A tryptophan in a loop, accompanied by histidines and a run of acidic residues, distinguished the binding site on the target, a gammaproteobacterial hydratase with a MaoC-like domain. A minibinder of 69 residues was varied against this surface, each mutant being made from the running best. All structures and binding effects were computed, and none was tested by experiment.

Target sequence: MSIPVPSNCMSIDDLSIGMRKEKTYTIEHEDAVQFSKMSGDWNPAHHDEDYAAQSIFKQRVAHGMFSVIQFSGILGMDLPGLGTLWLKQSVEFLRPAFFGNQYRAVVEVLAINKENNTVTFSTECFDQEGNKIITGEAVVKPIPAKLKAKTN

Starting binder sequence: VSPGNKRDQESVARARENVRRFSSPEEYKRYLELKKRMANPLNRNFKEDFQEAYAIKKKAKARAEAAAQ

This is the structural model for those sequences.
Amino acid sequence: MSIPVPSNCMSIDDLSIGMRKEKTYTIEHEDAVQFSKMSGDWNPAHHDEDYAAQSIFKQRVAHGMFSVIQFSGILGMDLPGLGTLWLKQSVEFLRPAFFGNQYRAVVEVLAINKENNTVTFSTECFDQEGNKIITGEAVVKPIPAKLKAKTN
Amino acid sequence: VSPGNKRDQESVARARENVRRFSSPEEYKRYLELKKRMANPLNRNFKEDFQEAYAIKKKAKARAEAAAQ
């Protein structure tokens, strides 16, 4: 079997401003249980429907960080991919995320600094209506070209 | 209300009905007590109460699935 293997190991010379990658994700309440186990965040707003009905959102809300962690998968696996170090992440939570809904996580190259081997990405999430729920930026260090040549 | 939110609300309603139908009387009584505690904003033991209620809910779901086969 011969399948084209997509490049998932990009050095800074493989990157251009405007390159982007996205993924679709859905947040299920079972994901919130796992996130609470991992994070220690057992706030009832994420779990109890009757508690959440008393809140401003009138329903359970997903952990905002669950959307943010989707960028890790894209940056670390796809663009730039393997060998990438996630150095900085800014986040602004613009809208809540709710269970059962589908969202998109999008990263796009905004800036490339070859002197420092760093790349700045916009990192944004959208609901199905196209509204931003998260905006922010990541600074990453792609695999050095020397090391990529040895691993290819 | 979005279609995904409707699906989540229906899932919540189904879970409550499973506990009512497929739990022992003692488990059902305990579940209702836990639900009351979990809705209370002053509850300082939410994590523990949720974990116990979640276990009851999961057992009821498994029983419901077995009964449907």

In the starting model, the binder's N-terminus and first helix formed polar contacts with target Q59, R60, G100 and N101. Its second helix lay along the target's acidic D48, E49 and D50, and its third presented aromatic side chains to a patch including target H29, V33, W42, P44 and H47.

## K35N and P41M

The first mutant combined K35N with P41M. Binder K35, in the second helix, had formed salt bridges with target D48 and E49, while P41, in the following loop, had rested against target Y51. Predicted binding was much weaker, and the starting design was retained. The mutant could not be placed reliably on the target. Losing a positive charge beside the acidic run or a proline that stiffened the loop could each have been responsible.

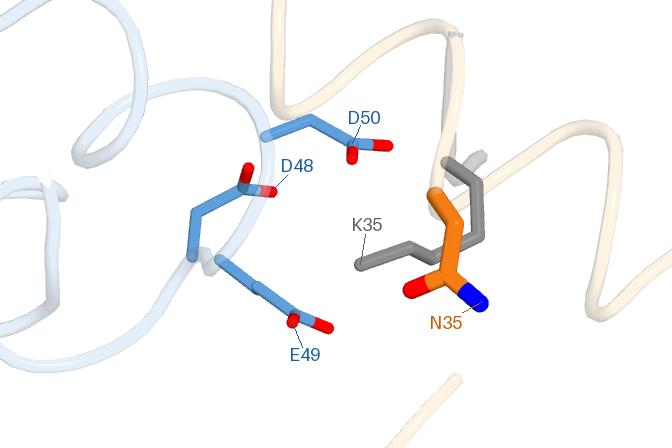
K35N beside target D48, E49 and D50, with the old side chain in gray, the new one in orange and target residues in blue. These views use one predicted model apiece and draw its polar contacts as dashes; some don't hold up in repeat predictions, and the text doesn't count them.

## K35L and A39F

K35L replaced the same salt-bridging lysine, and A39F enlarged a second-helix alanine that had touched target D50 and hydrogen-bonded through its backbone to target Q54. The calculation strongly disfavored the pair, which was discarded. No dependable binding mode emerged. Hydrophobic side chains probably suited this charged surface poorly, although their separate effects were unknown.

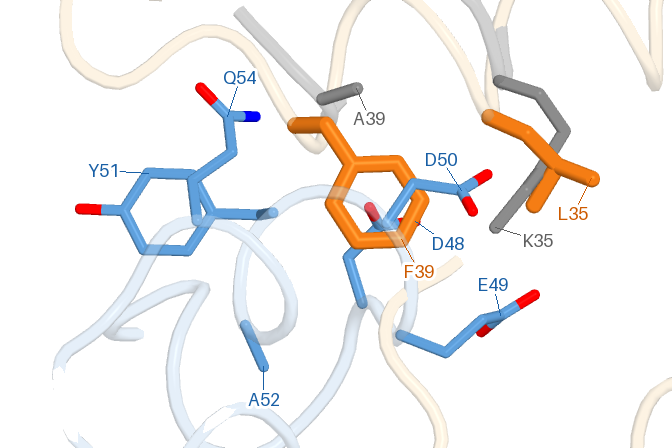
K35L and A39F, superimposed on the earlier design's pose, near target D48, E49, D50 and Q54.

## D8Y and A39V

Binder D8, in the first helix, had paired with target R60 and lain against target F99. D8Y was tested with A39V, at the alanine next to target D50 and Q54. Predicted affinity was far lower, so neither substitution was kept. The mutant's position on the target was uncertain. Tyrosine could not supply aspartate's charge, and the β-branched valine may also have been unfavorable in a helix.

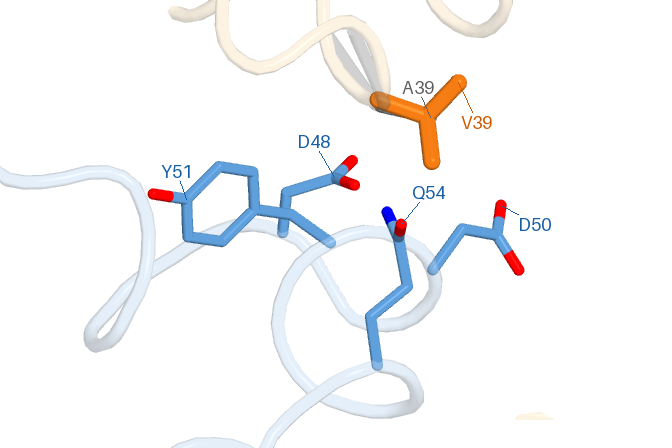
A39V with target D48, D50, Y51 and Q54.

## R7F and K47F

R7F and K47F exchanged basic residues for aromatic ones. In the first helix, R7 had made a salt bridge to target E28 and a hydrogen bond to the backbone of target G100; in the third, K47 had leaned on target W42. The substitutions were predicted to diminish binding greatly and were dropped. Modeling gave no trustworthy complex. Any benefit of a ring beside the tryptophan may have been outweighed by the loss of polar contacts and positive charge.

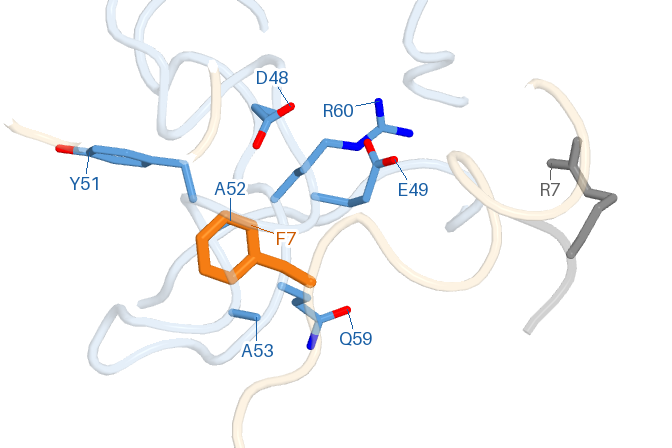
R7F, overlaid on the earlier design's pose, with target residues including D48, E49, Q59 and R60.

## F22L and K35R

F22L altered a first-helix residue with no persistent target contact, and K35R altered the lysine paired with target D48 and E49. Predicted binding was improved, and this mutant became the running best. L22 likewise made no lasting contact, whereas R35 now formed a salt bridge with target D50. Binder R16 also ceased to pack against target E49. Arginine's longer reach and broad charged group may have suited the acidic run, but an indirect contribution from L22 could not be excluded.

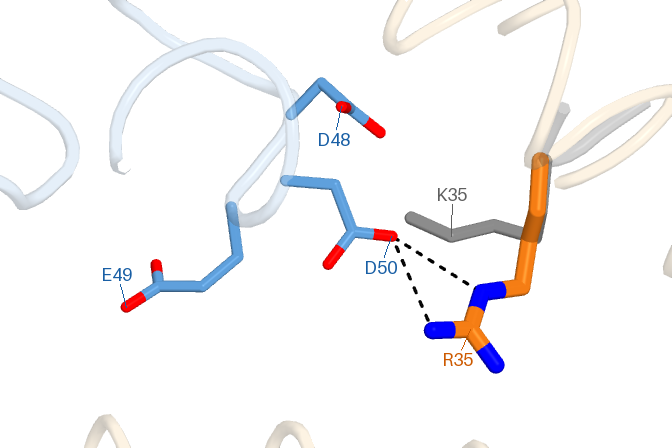
K35R alongside target D48, E49 and D50.

## N5S and A39R

Binder N5, early in the first helix, had hydrogen-bonded to target Q59, to the backbone of target F99 and, through its own backbone, to target N101. N5S was combined with A39R, at the alanine contacting target D50 and Q54. Predicted affinity was higher, and both substitutions were carried forward.

S5 formed hydrogen bonds with target Q59 and N101, R39 preserved the alanine's contacts, and binder M38 lost its packing against target D48. The compact serine may have fitted its polar partners well, and arginine may have added general attraction to the acidic surface, though it formed no salt bridge. Neither could be credited alone.

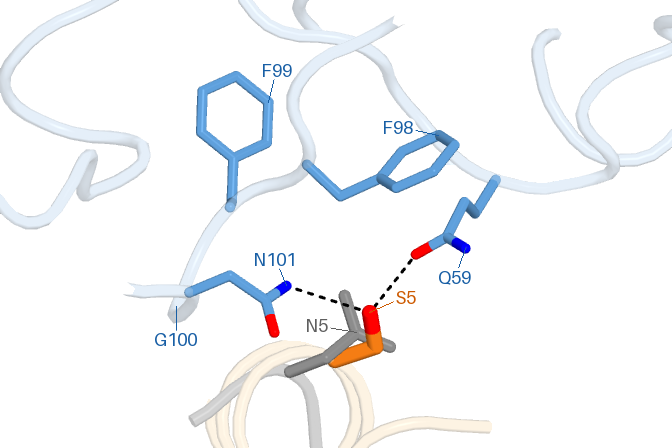
N5S near target Q59, F99 and N101.

## V12W and F50Q

V12W enlarged a first-helix valine that had touched target E49. F50Q replaced the third-helix phenylalanine nestled among target H29, V33, W42 and H47. Predicted binding was sharply reduced, leaving the running best in place. No reliable arrangement of the chains was found. A flexible, polar glutamine was probably a poor replacement for the ring, and the tryptophan may have added crowding.

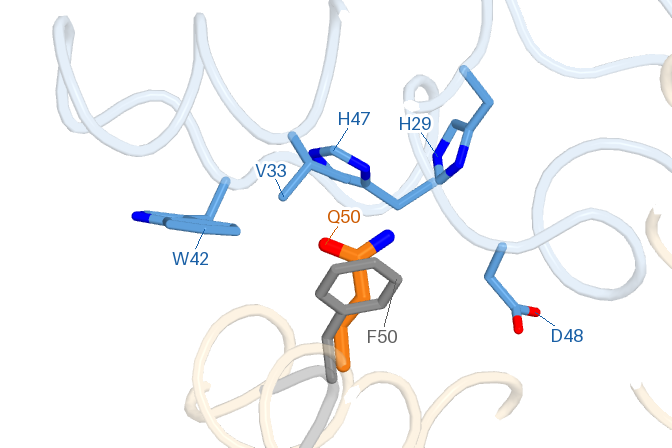
F50Q, superimposed on the earlier design's pose, among target H29, V33, W42 and H47.

## S5H and V12L

Both S5H and V12L lay in the first helix, where the serine had bonded to target Q59 and N101 and the valine had contacted target E49. This mutant was heavily disfavored by the calculation and was set aside. Its placement was too uncertain for contacts to be assigned. Both new side chains were larger, suggesting limited room along this face of the helix.

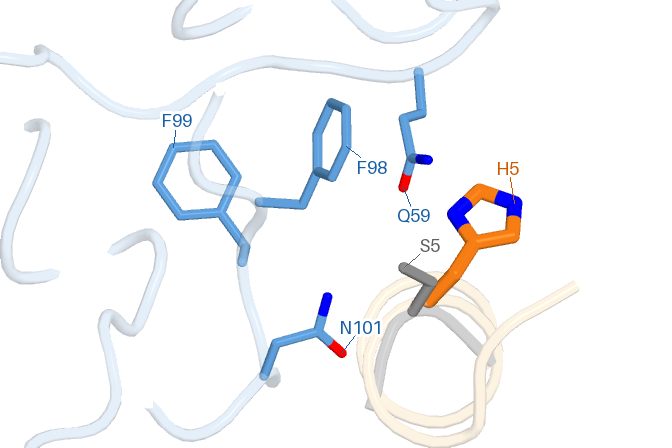
S5H with target Q59, F98, F99 and N101.

## R39L and P41D

R39L removed the arginine adjoining target D50 and Q54, and P41D removed the loop proline lying against target Y51. Predicted affinity fell far below that of the running best, and the pair was rejected. The model did not settle on a credible complex. Both substitutions made the binder more negative near the target's acidic run, so repulsion was a plausible cause, as was a loosened loop.

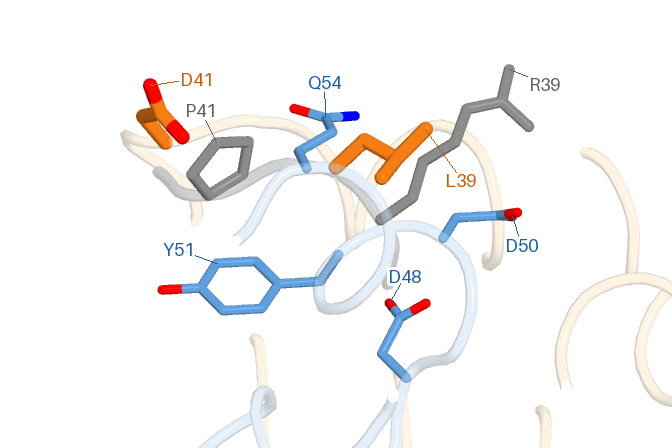
R39L and P41D near target D48, D50, Y51 and Q54.

## K57E

The single substitution K57E reversed the charge of a third-helix residue that had no consistent contact with the target. Predicted binding was stronger, and E57 joined the running best. The glutamate found no regular partner on the target either. Elsewhere, binder V12 lost its packing against target E49, and binder D8 came close to that same acidic residue. These contacts did not explain the gain, which may have arisen within the binder itself.

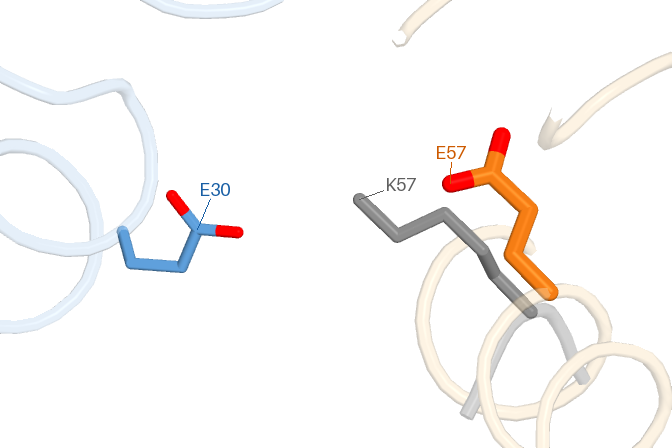
K57E shown with target E30.

## Q9R and R39Y

Q9R changed a first-helix glutamine that had only grazed target E49 and Q59, while R39Y changed the arginine at target D50 and Q54. Together they were predicted to diminish binding substantially, and neither was retained.

R9 hydrogen-bonded to the backbone of target K58, and Y39 lay against target D50 and Q54, with a hydrogen bond to the latter. Binder V12 regained contact with target E49, and binder F46 reached target W42. The added contacts thus did not account for the outcome; losing the positive charge near D50 was one possible cost.

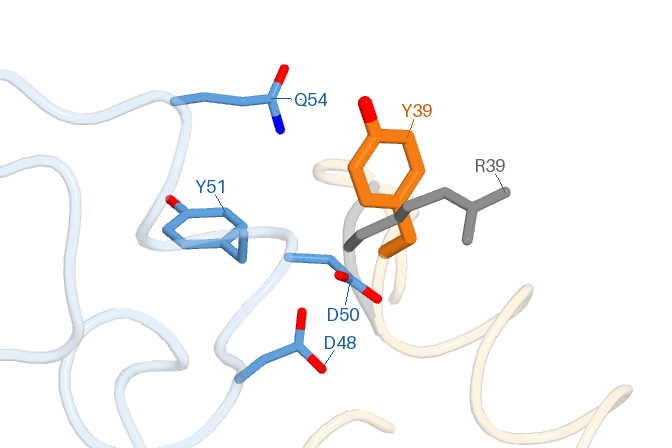
R39Y beside target D48, D50, Y51 and Q54.

## S2Q and F50Y

Binder S2, in the N-terminal loop, had hydrogen-bonded to target N101, and F50 had occupied the patch formed by target H29, V33, W42 and H47. With S2Q and F50Y, predicted binding was much weaker, and the running best stood.

Q2 kept the hydrogen bond and also packed against N101, which gained bonds to the backbone of binder G4 and S5. Y50 touched the same residues as the phenylalanine. The contacts offered no clear explanation, although burying the tyrosine hydroxyl or ordering the longer glutamine might have carried a penalty.

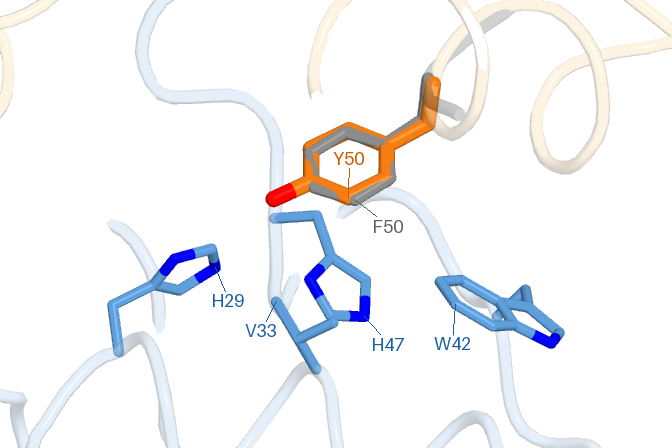
F50Y among target H29, V33, W42 and H47.

## D8F and F50S

D8F replaced the aspartate that had paired with target R60, touched F99 and sat near the like-charged E49. F50S shortened the side chain in the target's W42 patch. The calculation disfavored this mutant by a wide margin, and it was not kept. No well-defined complex was obtained. Any relief of repulsion from E49 was presumably outweighed by the loss of the salt bridge, the aromatic packing or both.

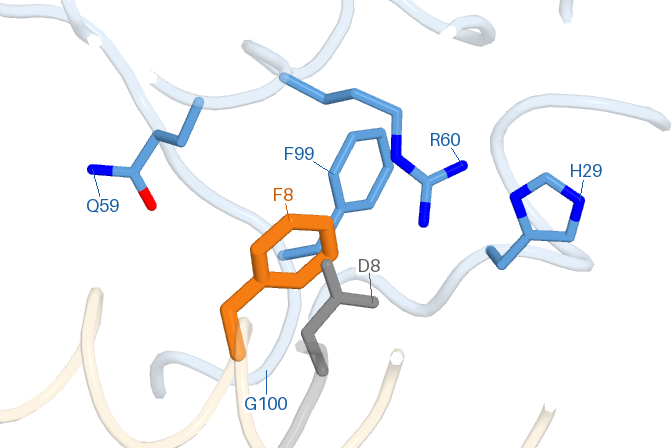
D8F near target Q59, R60 and F99.

## M38L and F46L

M38L altered a second-helix methionine in marginal contact with target P44, D48 and Y51. F46L altered a third-helix ring seated against target P44, H47 and D48. Predicted affinity was far lower, and both substitutions were discarded.

L38 packed against target D48, but L46 retained only P44. Binder R39 gained a salt bridge to target D50 while losing its backbone bond to Q54, and binder V12 and Q51 made contact with target E49 and W42, respectively. These adjustments may have failed to compensate for the broad face of F46, although its substitution was not tested alone.

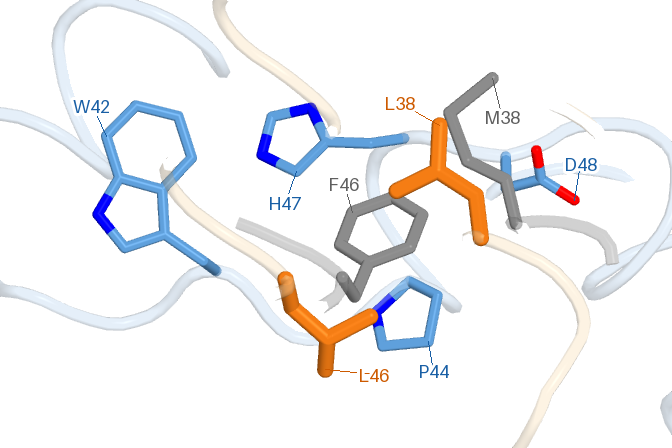
M38L and F46L with target W42, P44, H47 and D48.

## F50H

F50H, made alone, put an imidazole in place of the phenyl ring that had contacted target H29, V33, W42 and H47. Predicted binding was greatly reduced, so phenylalanine stayed. H50 packed only against target H47. This mutant isolated the importance of position 50, where the smaller, more polar ring apparently could not fill the patch.

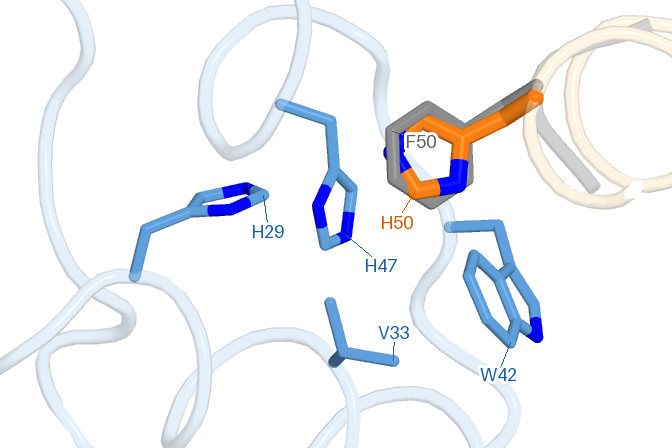
F50H beside target H29, V33, W42 and H47.

## K6R

K6R conserved the charge of a first-helix lysine that lacked any sustained target contact. Predicted binding was essentially unchanged, and the substitution was not adopted. R6 did not engage the target either, consistent with a conservative exchange outside the interface.

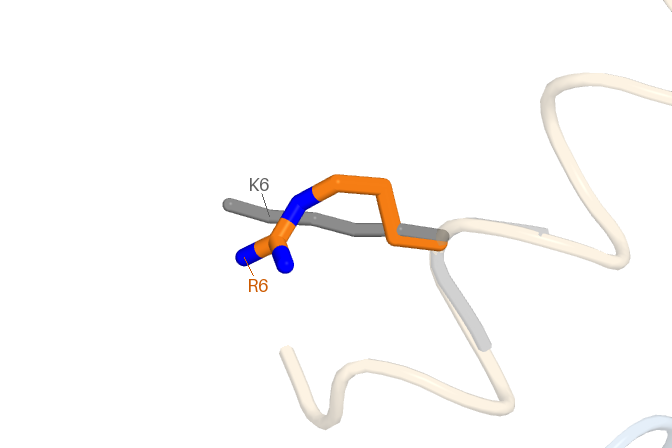
K6R, with no target residue near enough to be drawn.

## The final design and the target's preferences

The best design overall carried N5S, F22L, K35R, A39R and K57E. Its predicted binding was far stronger than that of the starting design, and its interface was modeled with confidence.

Final binder sequence: VSPGSKRDQESVARARENVRRLSSPEEYKRYLELRKRMRNPLNRNFKEDFQEAYAIEKKAKARAEAAAQ

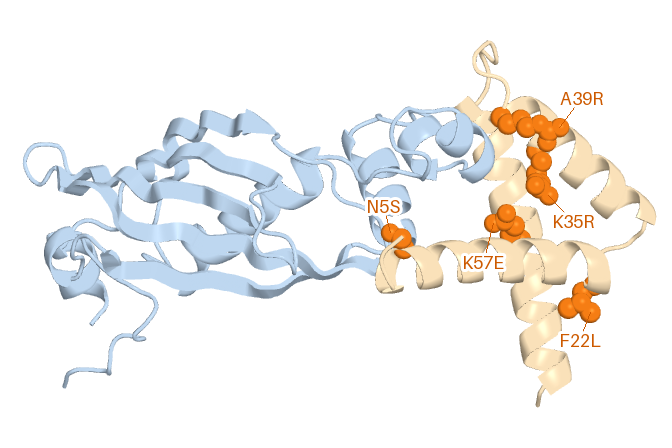
The final complex, with the target in pale blue, the binder in pale orange and the side chains that differ from the start as orange spheres.

The predictions favored a binder that matched each part of the site with different chemistry. Around target W42, they favored phenylalanine at binder positions 50 and 46, with K47 and Y54 packing alongside. The evidence was firmest at position 50, where histidine alone was strongly disfavored, as was every paired mutant containing glutamine, serine or tyrosine there. Along the acidic run they favored positive charge, with binder R16 and R35 bridging to target D50 and R39 resting against it. Near the binder's N-terminus, the preferred design used small polar residues at positions 2 and 5 to reach target N101, R7 to bond to the backbone of target G100, and aspartate at position 8 to pair with target R60. Glutamate was also favored at binder position 57, for reasons the contacts did not reveal.

The predictions argued against uncharged replacements for the basic residues at binder positions 7, 35 and 39, aromatic residues at position 8, larger side chains at position 12 and removal of P41. Each of these cautions rested on paired substitutions and was therefore less certain than the preference for F50.